Stepwise redesign of a nanobody against a GreA/GreB C-terminal domain-containing protein

The target is a transcription elongation factor GreA/GreB C-terminal domain-containing protein from Candidatus Wildermuthbacteria; the sequence shown may be one domain of it. GreA and GreB help stalled bacterial RNA polymerase resume transcription. The effects on binding described here, like the structures, come from a prediction model; none was measured in a laboratory.

Target sequence: MEKVDNYTQNQSPVVDIGVKIEIEVNGEPQIWEIVGPGKSDILNGKISCTAPLIQCLLGRKRGEVVDSRIVGRSIKVTIRDILFSSGNMD

The site is mostly nonpolar. Strand residues Val25, Pro29, Ile31, Trp32, Ile47, Ile70 and Ile75 line it, with Leu53 from a helix and Ile42 and Leu43 from a loop. Polar and charged groups sit among them: Glu28, Gln30, Asn44 and Arg73.

The binder is a nanobody, numbered sequentially along its chain.

Starting binder sequence: QVQLVESGGGLVQAGGSLRLSCAASGSSIRFYSMGWYRQAPGKERELVAAIDSAGVVIYYADSVKGRFTISRDNAKNTVYLQMNSLKPEDTAVYYCAASRLGSPTIYWGQGTQVTVSS

Folding the sequences together gives this model.
């Protein structure tokens, strides 16, 4: 049985399912909780890991800047912070 | 606070098109994620389409993909739902909704009836 605290607590957080991200999209702030496929709830701040915005950020760390083209638009995304949104064992 | 007023609903034959509009006042929609929900008689309200404040996160329910298009025009403070290839099962009251960063509150319009006849 693997210990959760050995690896999760010893590594810098990355953009992934189960985190809350604080980002800037073309300079405007957004906050998203990243959820699994089919579980988006955009008006409640929940975005699927399959969304193009999240796909371009998966695995990246706080402070990274990503340039991407989404929905025919050039965007610059700055990752300002990554926070766990769930409790210890959730 | 943002106030939302829907328009553009009505009666249409199956296969037809309608364009719903949601005019916002009291605040700029630039700061809001916007959505369209619908509620048919005897059913729960369901999210149909949504678009984030930047216009780069867009959601559609599987039942409307390829037929409905959400868009926003921040200069006119208005959100649209273009509904093509309408089916009788699209019959519902359609509601505009808005949500802002840092608030759990969702703001709702009064709704507009869409009726699709066979």
């Amino acid at each position: 049985m693997e210990k959760v605290d050995n690896y999760t607590q010893n590594q810098s957080p990355v953009v992934d399912i189960g985190v809350k991200i604080e980002i800037e999209v073309n300079g405007e702030p957004q906050i998203w909780e990243i959820v699994g496929p089919g579980k988006s709830d955009i008006l409640n701040g929940k975005i699927s890991c399959t969304a193009p915005l999240i796909q371009c950020l998966l695995g990246r760390k706080r402070g990274e800047v990503v340039d991407s083209r989404i929905v025919g638009r050039s965007i610059k995304v700055t990752i300002r912070d990554i926070l766990f949104s769930s409790g210890n064992m959730d | 606070q943002v106030q939302l007023v829907e328009s553009g609903g009505g009666l249409v034959q199956a296969g037809g098109s309608l364009r719903l509009s949601c005019a916002a006042s009291g605040s700029s929609i630039r700061f809001y994620s916007m959505g369209w929900y619908r509620q048919a008689p005897g059913k729960e309200r369901e999210l149909v389409a949504a678009i984030d404040s930047a216009g780069v996160v867009i959601y559609y329910a599987d039942s409307v993909k390829g037929r409905f298009t959400i868009s926003r025009d921040n200069a006119k403070n208005t959100v649209y739902l273009q509904m093509n290839s309408l089916k009788p099962e699209d019959t519902a009251v359609y509601y505009c909704a808005a949500s802002r960063l840092g608030s759990p509150t969702i703001y709702w319009g009064q709704g507009t009836q869409v009726t699709v006849s066979s």

In its modelled complex, Arg30 in CDR1 forms a salt bridge with target Glu28. In CDR2, Asp52 and Ser53 hydrogen-bond to target Gln30, Ala54 lies on Val25, and Val57 sits among Trp32, Ile42, Ile47 and Leu53. In CDR3, Ser99 and Ile106 meet Leu43, while Leu101 covers Pro29 and Ile31.

1. Step 1 made two swaps, Ala54Asn in CDR2 and Ser99Tyr in CDR3. Predicted affinity fell sharply, and the starting design was kept. Ala54 had rested on target Val25, with its backbone hydrogen-bonded to Arg73; Ser99 had bonded through its side chain to the backbone of Leu43. The model could not place the new pair reliably. Asparagine's polarity probably suits Val25 poorly, but the swaps were not separated.

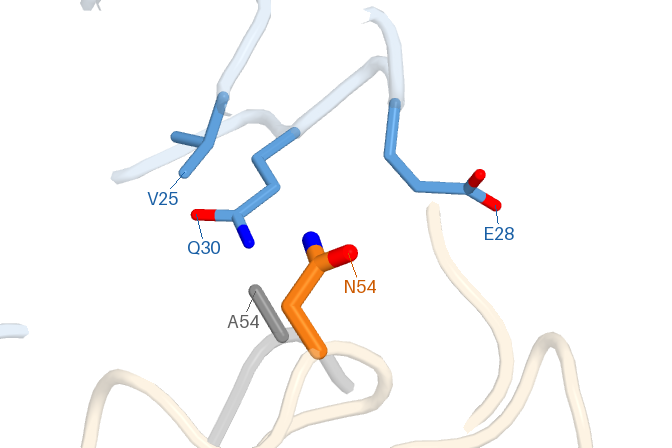
Close-up of Ala54Asn, with the old side chain in gray, the new one in orange and target residues Val25, Glu28 and Gln30 in blue. Only one of the repeated predictions is pictured each time, with dashes for its possible hydrogen bonds; the text goes by what most predictions agree on, which may be fewer bonds.

2. Step 2 combined Val57Thr in CDR2 with Ser99Tyr. The model expected a much weaker binder, so neither swap was carried forward. Val57 had been surrounded by target Trp32, Ile42, Ile47 and Leu53, and no trustworthy placement emerged for either replacement. Threonine is close to valine in size but brings a hydroxyl, which is probably unwelcome among those nonpolar side chains. Tyr99 may have contributed as well.

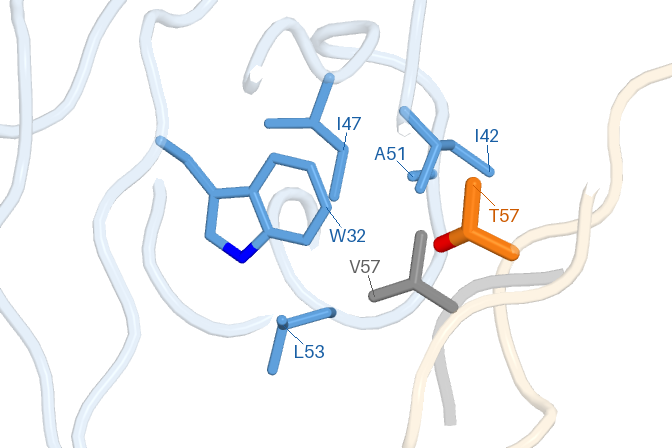
Close-up of Val57Thr with target residues Trp32, Ile42, Ile47, Ala51 and Leu53.

3. Step 3 placed two acids, Ser33Asp in CDR1 and Gly55Asp in CDR2. Together they were predicted to be deleterious, and the starting design stayed in place. Ser33 had lightly touched target Trp32, Ile42 and Leu43; Gly55 had grazed Val71 and Arg73. The binder now sat differently, with Asp33 against Ile70 and Asp55 only brushing Ile42. Negative charge beside nonpolar residues is a likely cost.

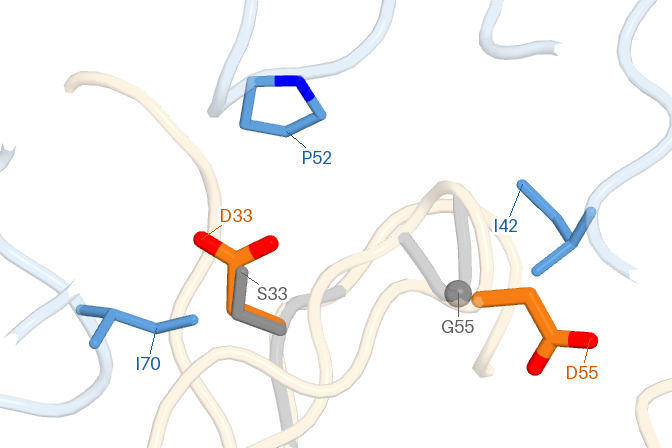
Close-up of Ser33Asp and Gly55Asp near target residues Ile42, Pro52 and Ile70, with the old binder laid onto the new pose.

4. Step 4 enlarged three side chains: Gly35Leu in CDR1, Val56Leu in CDR2 and Leu101Phe in CDR3. By the model, the result was far less likely to bind, and all three were dropped. Gly35 had scarcely met target Leu43, Val56 had rested on Ile70, and Leu101 had covered Pro29 and Ile31. None of the replacements could be positioned with confidence. The added bulk may have been too much, though the culprit cannot be identified.

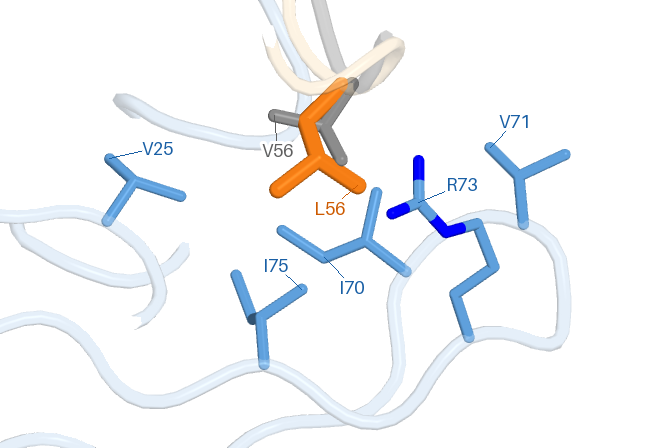
Close-up of Val56Leu with target residues Val25, Ile70, Val71, Arg73 and Ile75.

5. Step 5 tried small changes, Ser33Ala and Gly35Ala in CDR1 with Gly55Ser in CDR2. Predicted affinity fell, and the starting design remained the reference. Ala33 kept light contact with target Ile42 and Leu43 but lost Trp32, while Ala35 gained a firmer contact with Leu43. Ser55 still grazed Val71 and Arg73. Elsewhere, Ala54 came away from Val25 and Val56 from Ile70, losses that may account for the fall.

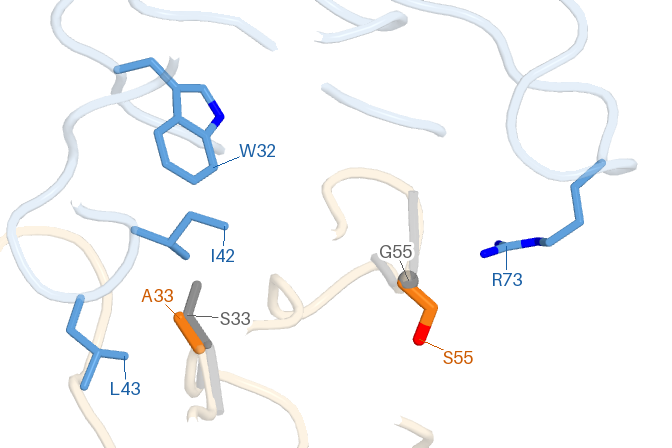
Close-up of Ser33Ala and Gly55Ser with target residues Trp32, Ile42, Leu43 and Arg73.

6. Step 6 paired Val57Trp in CDR2 with Ala98Tyr in CDR3. The pair was predicted to be severely damaging and was not kept, despite a fuller set of contacts at position 57. Trp57 reached target Ile23, Trp32, Ile47, Leu53 and Ile54 and hydrogen-bonded to Gln30, but no longer met Ile42. Tyr98 touched Leu43 as lightly as Ala98 had. Val56 shifted from Ile70 to Val25 and Ile75, and Leu101 lost Pro29. Tryptophan's size may have forced these shifts.

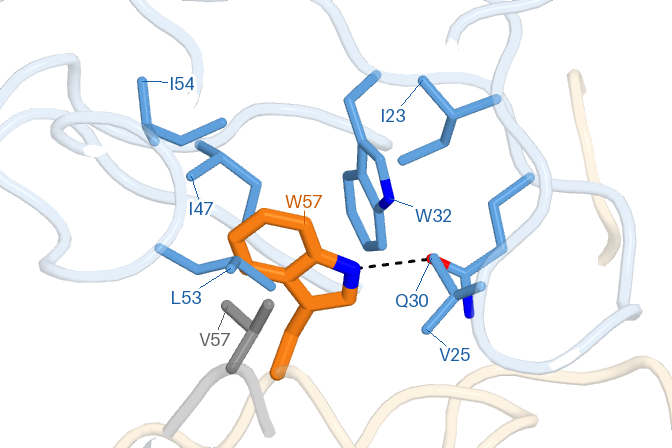
Close-up of Val57Trp with target residues Ile23, Val25, Gln30, Trp32, Ile47, Leu53 and Ile54.

7. Step 7 introduced Ser53Glu and Gly55Asp in CDR2 and Ser99Trp in CDR3. The outcome was a much weaker expected binder, and the starting design held. Ser53 had hydrogen-bonded to target Gln30, and Ser99 to the backbone of Leu43; the model gave no dependable position for any replacement. Tryptophan cannot mimic serine's small hydroxyl, one plausible problem among three simultaneous changes.

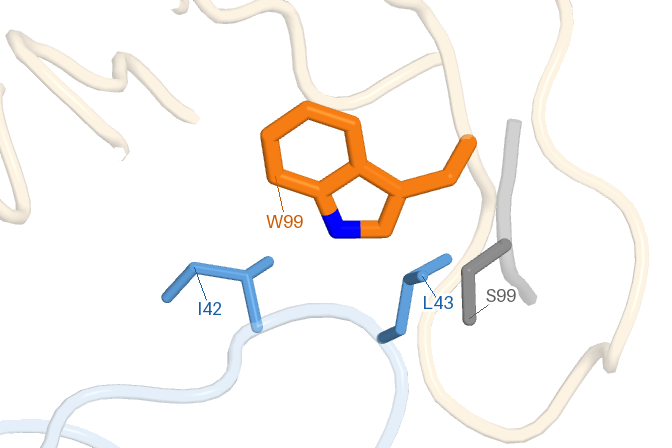
Close-up of Ser99Trp with target residues Ile42 and Leu43.

8. Step 8 brought in Ser33Val in CDR1, Ala54Pro in CDR2 and Arg100His in CDR3. Predicted affinity dropped heavily, and none was retained. Ser33 had made only light contacts, and Arg100 had no steady target partner. Ala54 mattered more, lying on target Val25 and bonding to Arg73 through its backbone. All three new residues were left without a credible placement. Proline's rigid backbone may be a poor substitute there, but this test does not isolate it.

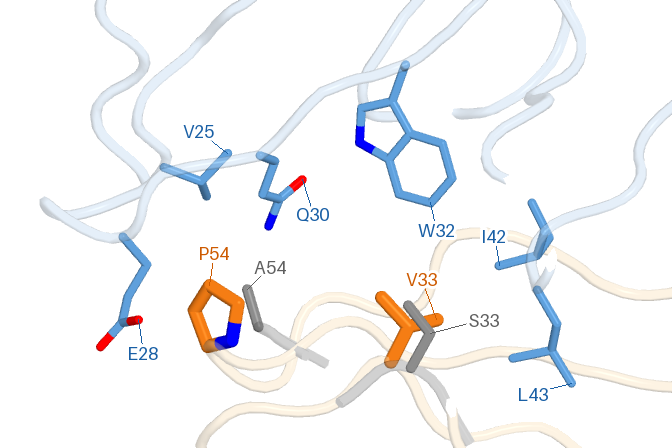
Close-up of Ala54Pro and Ser33Val with target residues Val25, Glu28, Gln30, Trp32, Ile42 and Leu43.

9. Step 9 joined Ile58Tyr and Tyr59Leu in CDR2 with Ser99Leu in CDR3. The model rated this trio far less likely to bind, so the starting design stood. Ile58 had rested on target Val71, Tyr59 had grazed Ser40 and Ile42, and Ser99 had held Leu43. The new side chains had no reliable arrangement. Leucine at 99 cannot make serine's side-chain hydrogen bond, which may be part of the loss.

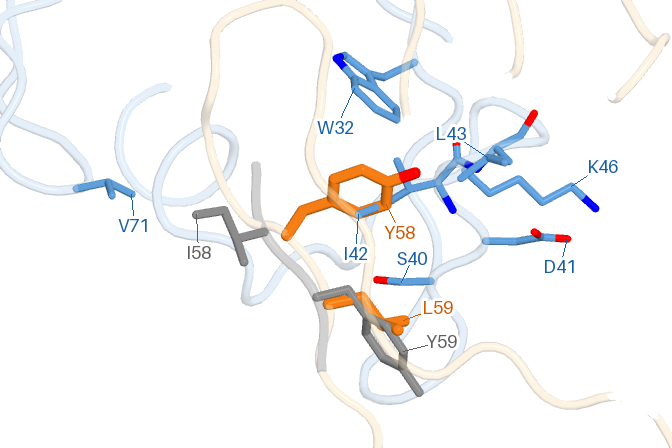
Close-up of Ile58Tyr and Tyr59Leu, laid onto the earlier design's pose, with target residues Trp32, Ser40, Asp41, Ile42, Leu43, Lys46 and Val71.

10. Step 10 swapped Tyr59Phe in CDR2 and Ser99Arg in CDR3. This too was predicted to be strongly deleterious, and both swaps were discarded. Yet the contacts looked sound: Phe59 settled against target Ile42, and Arg99 kept the hydrogen bond to the backbone of Leu43 while extending to Asn44. Leu101 also gained Gln30. The contacts do not explain the result.

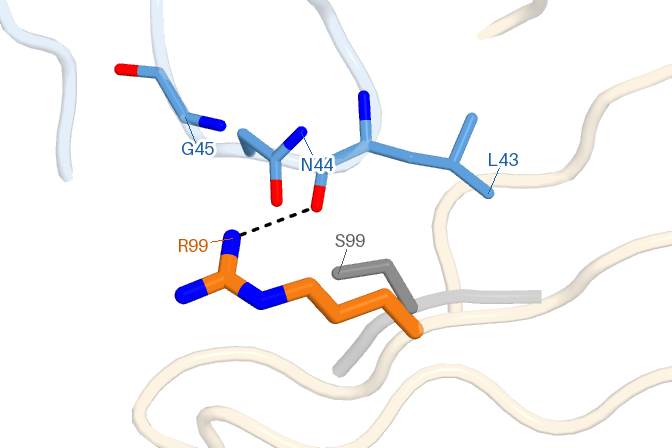
Close-up of Ser99Arg with target residues Leu43, Asn44 and Gly45.

11. Step 11 made two modest CDR2 swaps, Asp52Asn and Gly55Ser. Even so, predicted affinity collapsed, and the starting design was retained. Asp52 had hydrogen-bonded to target Gln30 and lain against Trp32, whereas Gly55 had only grazed Val71 and Arg73. Neither new residue was placed with confidence. Asparagine removes aspartate's negative charge but can still hydrogen-bond, so the reason for so large a drop is unclear.

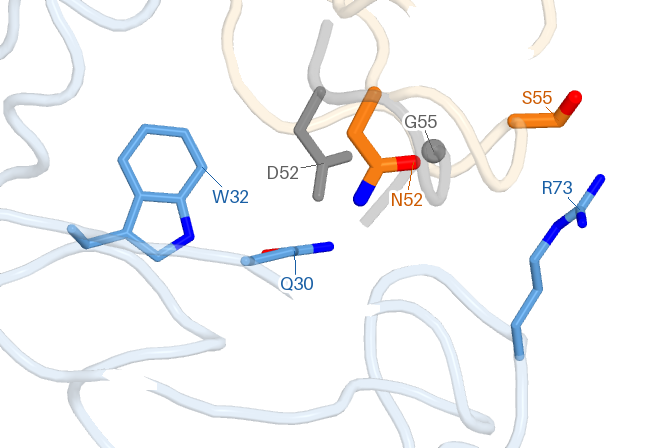
Close-up of Asp52Asn and Gly55Ser with target residues Gln30, Trp32 and Arg73.

12. Step 12 tested Ala54Glu in CDR2 alongside Ser99Leu in CDR3. The model expected far weaker binding, and neither swap went forward. Ala54's contact with target Val25 and Ser99's with Leu43 gave way to an unresolved arrangement. A charged glutamate is probably a poor neighbor for nonpolar Val25, although Leu99 could share the blame.

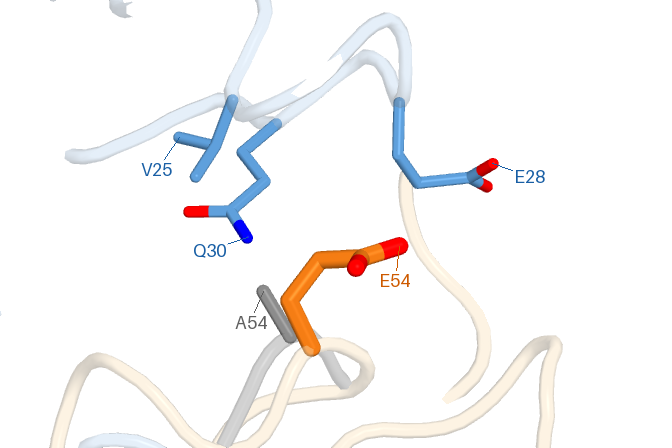
Close-up of Ala54Glu with target residues Val25, Glu28 and Gln30.

13. Step 13 put in Ser33His in CDR1 and Ile106Tyr in CDR3. The pair was predicted to be beneficial and became the best design so far. His33 pressed against target Trp32, Ile42 and Leu43, which Ser33 had only skimmed. Tyr106 kept Ile106's contact with Leu43 and added packing and a hydrogen bond to Asn44. Aromatic rings that also carry polar groups plausibly suit this mixed surface; the two contributions were not separated.

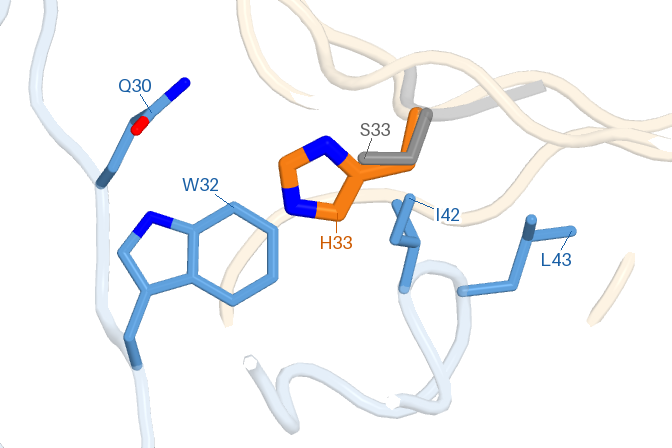
Close-up of Ser33His with target residues Gln30, Trp32, Ile42 and Leu43.

14. Step 14 added Ala54Val in CDR2 and Ser99Lys and Ser103Gly in CDR3. Predicted affinity rose again, and all three joined the best design so far. Val54 kept target Val25 and the backbone bond to Arg73 while also reaching Glu28. Lys99 exchanged the bond to Leu43's backbone for one to Asn44, still lying over Leu43. Gly103, like Ser103, had no steady partner. Some contacts at 56, 101 and 106 were lost, but valine's extra nonpolar surface probably helped.

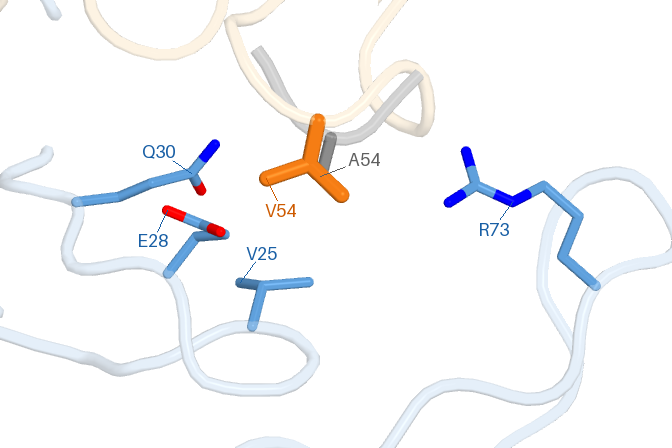
Close-up of Ala54Val with target residues Val25, Glu28, Gln30 and Arg73.

15. Step 15 changed three CDR2 residues, Ile51Leu, Val57Tyr and Tyr59Phe. The combination was predicted to be highly damaging, so the step 14 design remained the best design so far. Val57 had again been enclosed by target Trp32, Ile42, Ile47 and Leu53, while Ile51 and Tyr59 made only slight contacts. No convincing placement was found for the new trio. Tyrosine is probably too large for valine's place, though its companions may have mattered.

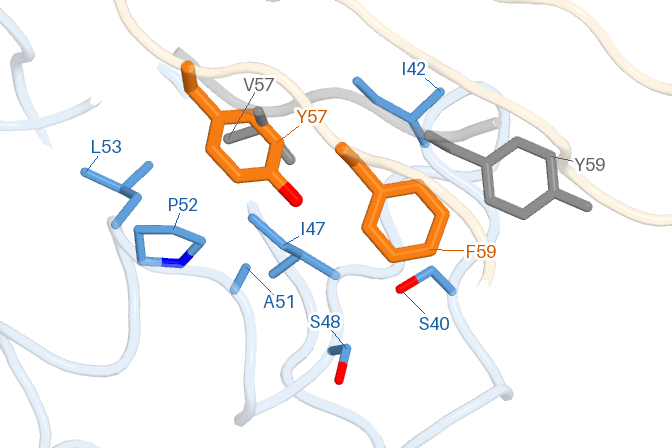
Close-up of Val57Tyr and Tyr59Phe with target residues Ser40, Ile42, Ile47, Ser48, Ala51, Pro52 and Leu53.

16. Step 16 swapped Ile58Met in CDR2 and Leu101Ile in CDR3. The model judged the new version more likely to bind, and both swaps were kept. Met58 touched target Ile42 as lightly as Ile58 had. Ile101, by contrast, lay firmly against Gln30 and Ile31, where Leu101 had only grazed Pro29 and Gln30. Val57 lost Trp32. The firmer nonpolar contact at 101 may explain the gain, but Met58 cannot be ruled out.

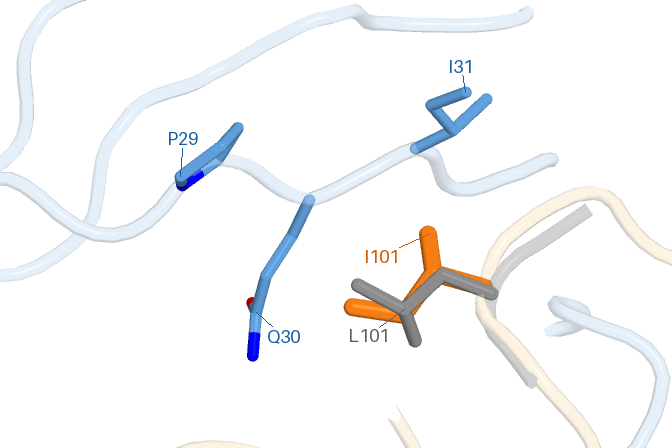
Close-up of Leu101Ile with target residues Pro29, Gln30 and Ile31.

The step 16 design was the best overall, with a much higher predicted affinity than the starting design. It carries His33, Val54, Met58, Lys99, Ile101, Gly103 and Tyr106.

Final binder sequence: QVQLVESGGGLVQAGGSLRLSCAASGSSIRFYHMGWYRQAPGKERELVAAIDSVGVVMYYADSVKGRFTISRDNAKNTVYLQMNSLKPEDTAVYYCAAKRIGGPTYYWGQGTQVTVSS

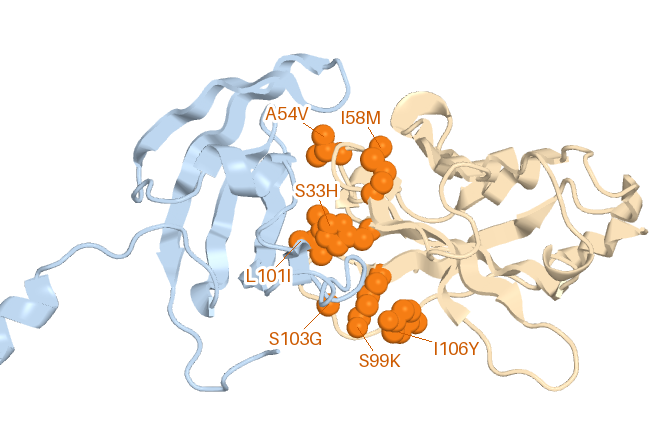
The whole final complex, with the target in pale blue, the binder in pale orange and the side chains that differ from the start as orange spheres.

What this target wants from a binder, as far as the predictions show, is a nonpolar core with polar contacts around it. At the center, they favor keeping Val57 against Ile42, Ile47 and Leu53: threonine, tryptophan and tyrosine all came with large losses, always beside other swaps. Position 54 favors a small, nonpolar side chain that can lie on Val25 while its backbone bonds to Arg73. Valine was in a winning set; asparagine, proline and glutamate were in losing ones.

Around that core, the predictions favor keeping Arg30 for Glu28, and Asp52 and Ser53 for Gln30. At 33, histidine suits Trp32, Ile42 and Leu43 better than aspartate, alanine or valine appeared to. Tyrosine at 106 serves Leu43 and Asn44, and isoleucine at 101 covers Gln30 and Ile31. At 99, lysine did well in its combination, while tyrosine, tryptophan, leucine and even arginine appeared only in losing ones, so reaching Asn44 is not enough by itself.

The predictions advise against acids facing the nonpolar surface, against bulk at 57, and against altering Gly55, where both aspartate and serine accompanied losses. Because nearly every step mixed several swaps, these preferences are best tested one at a time.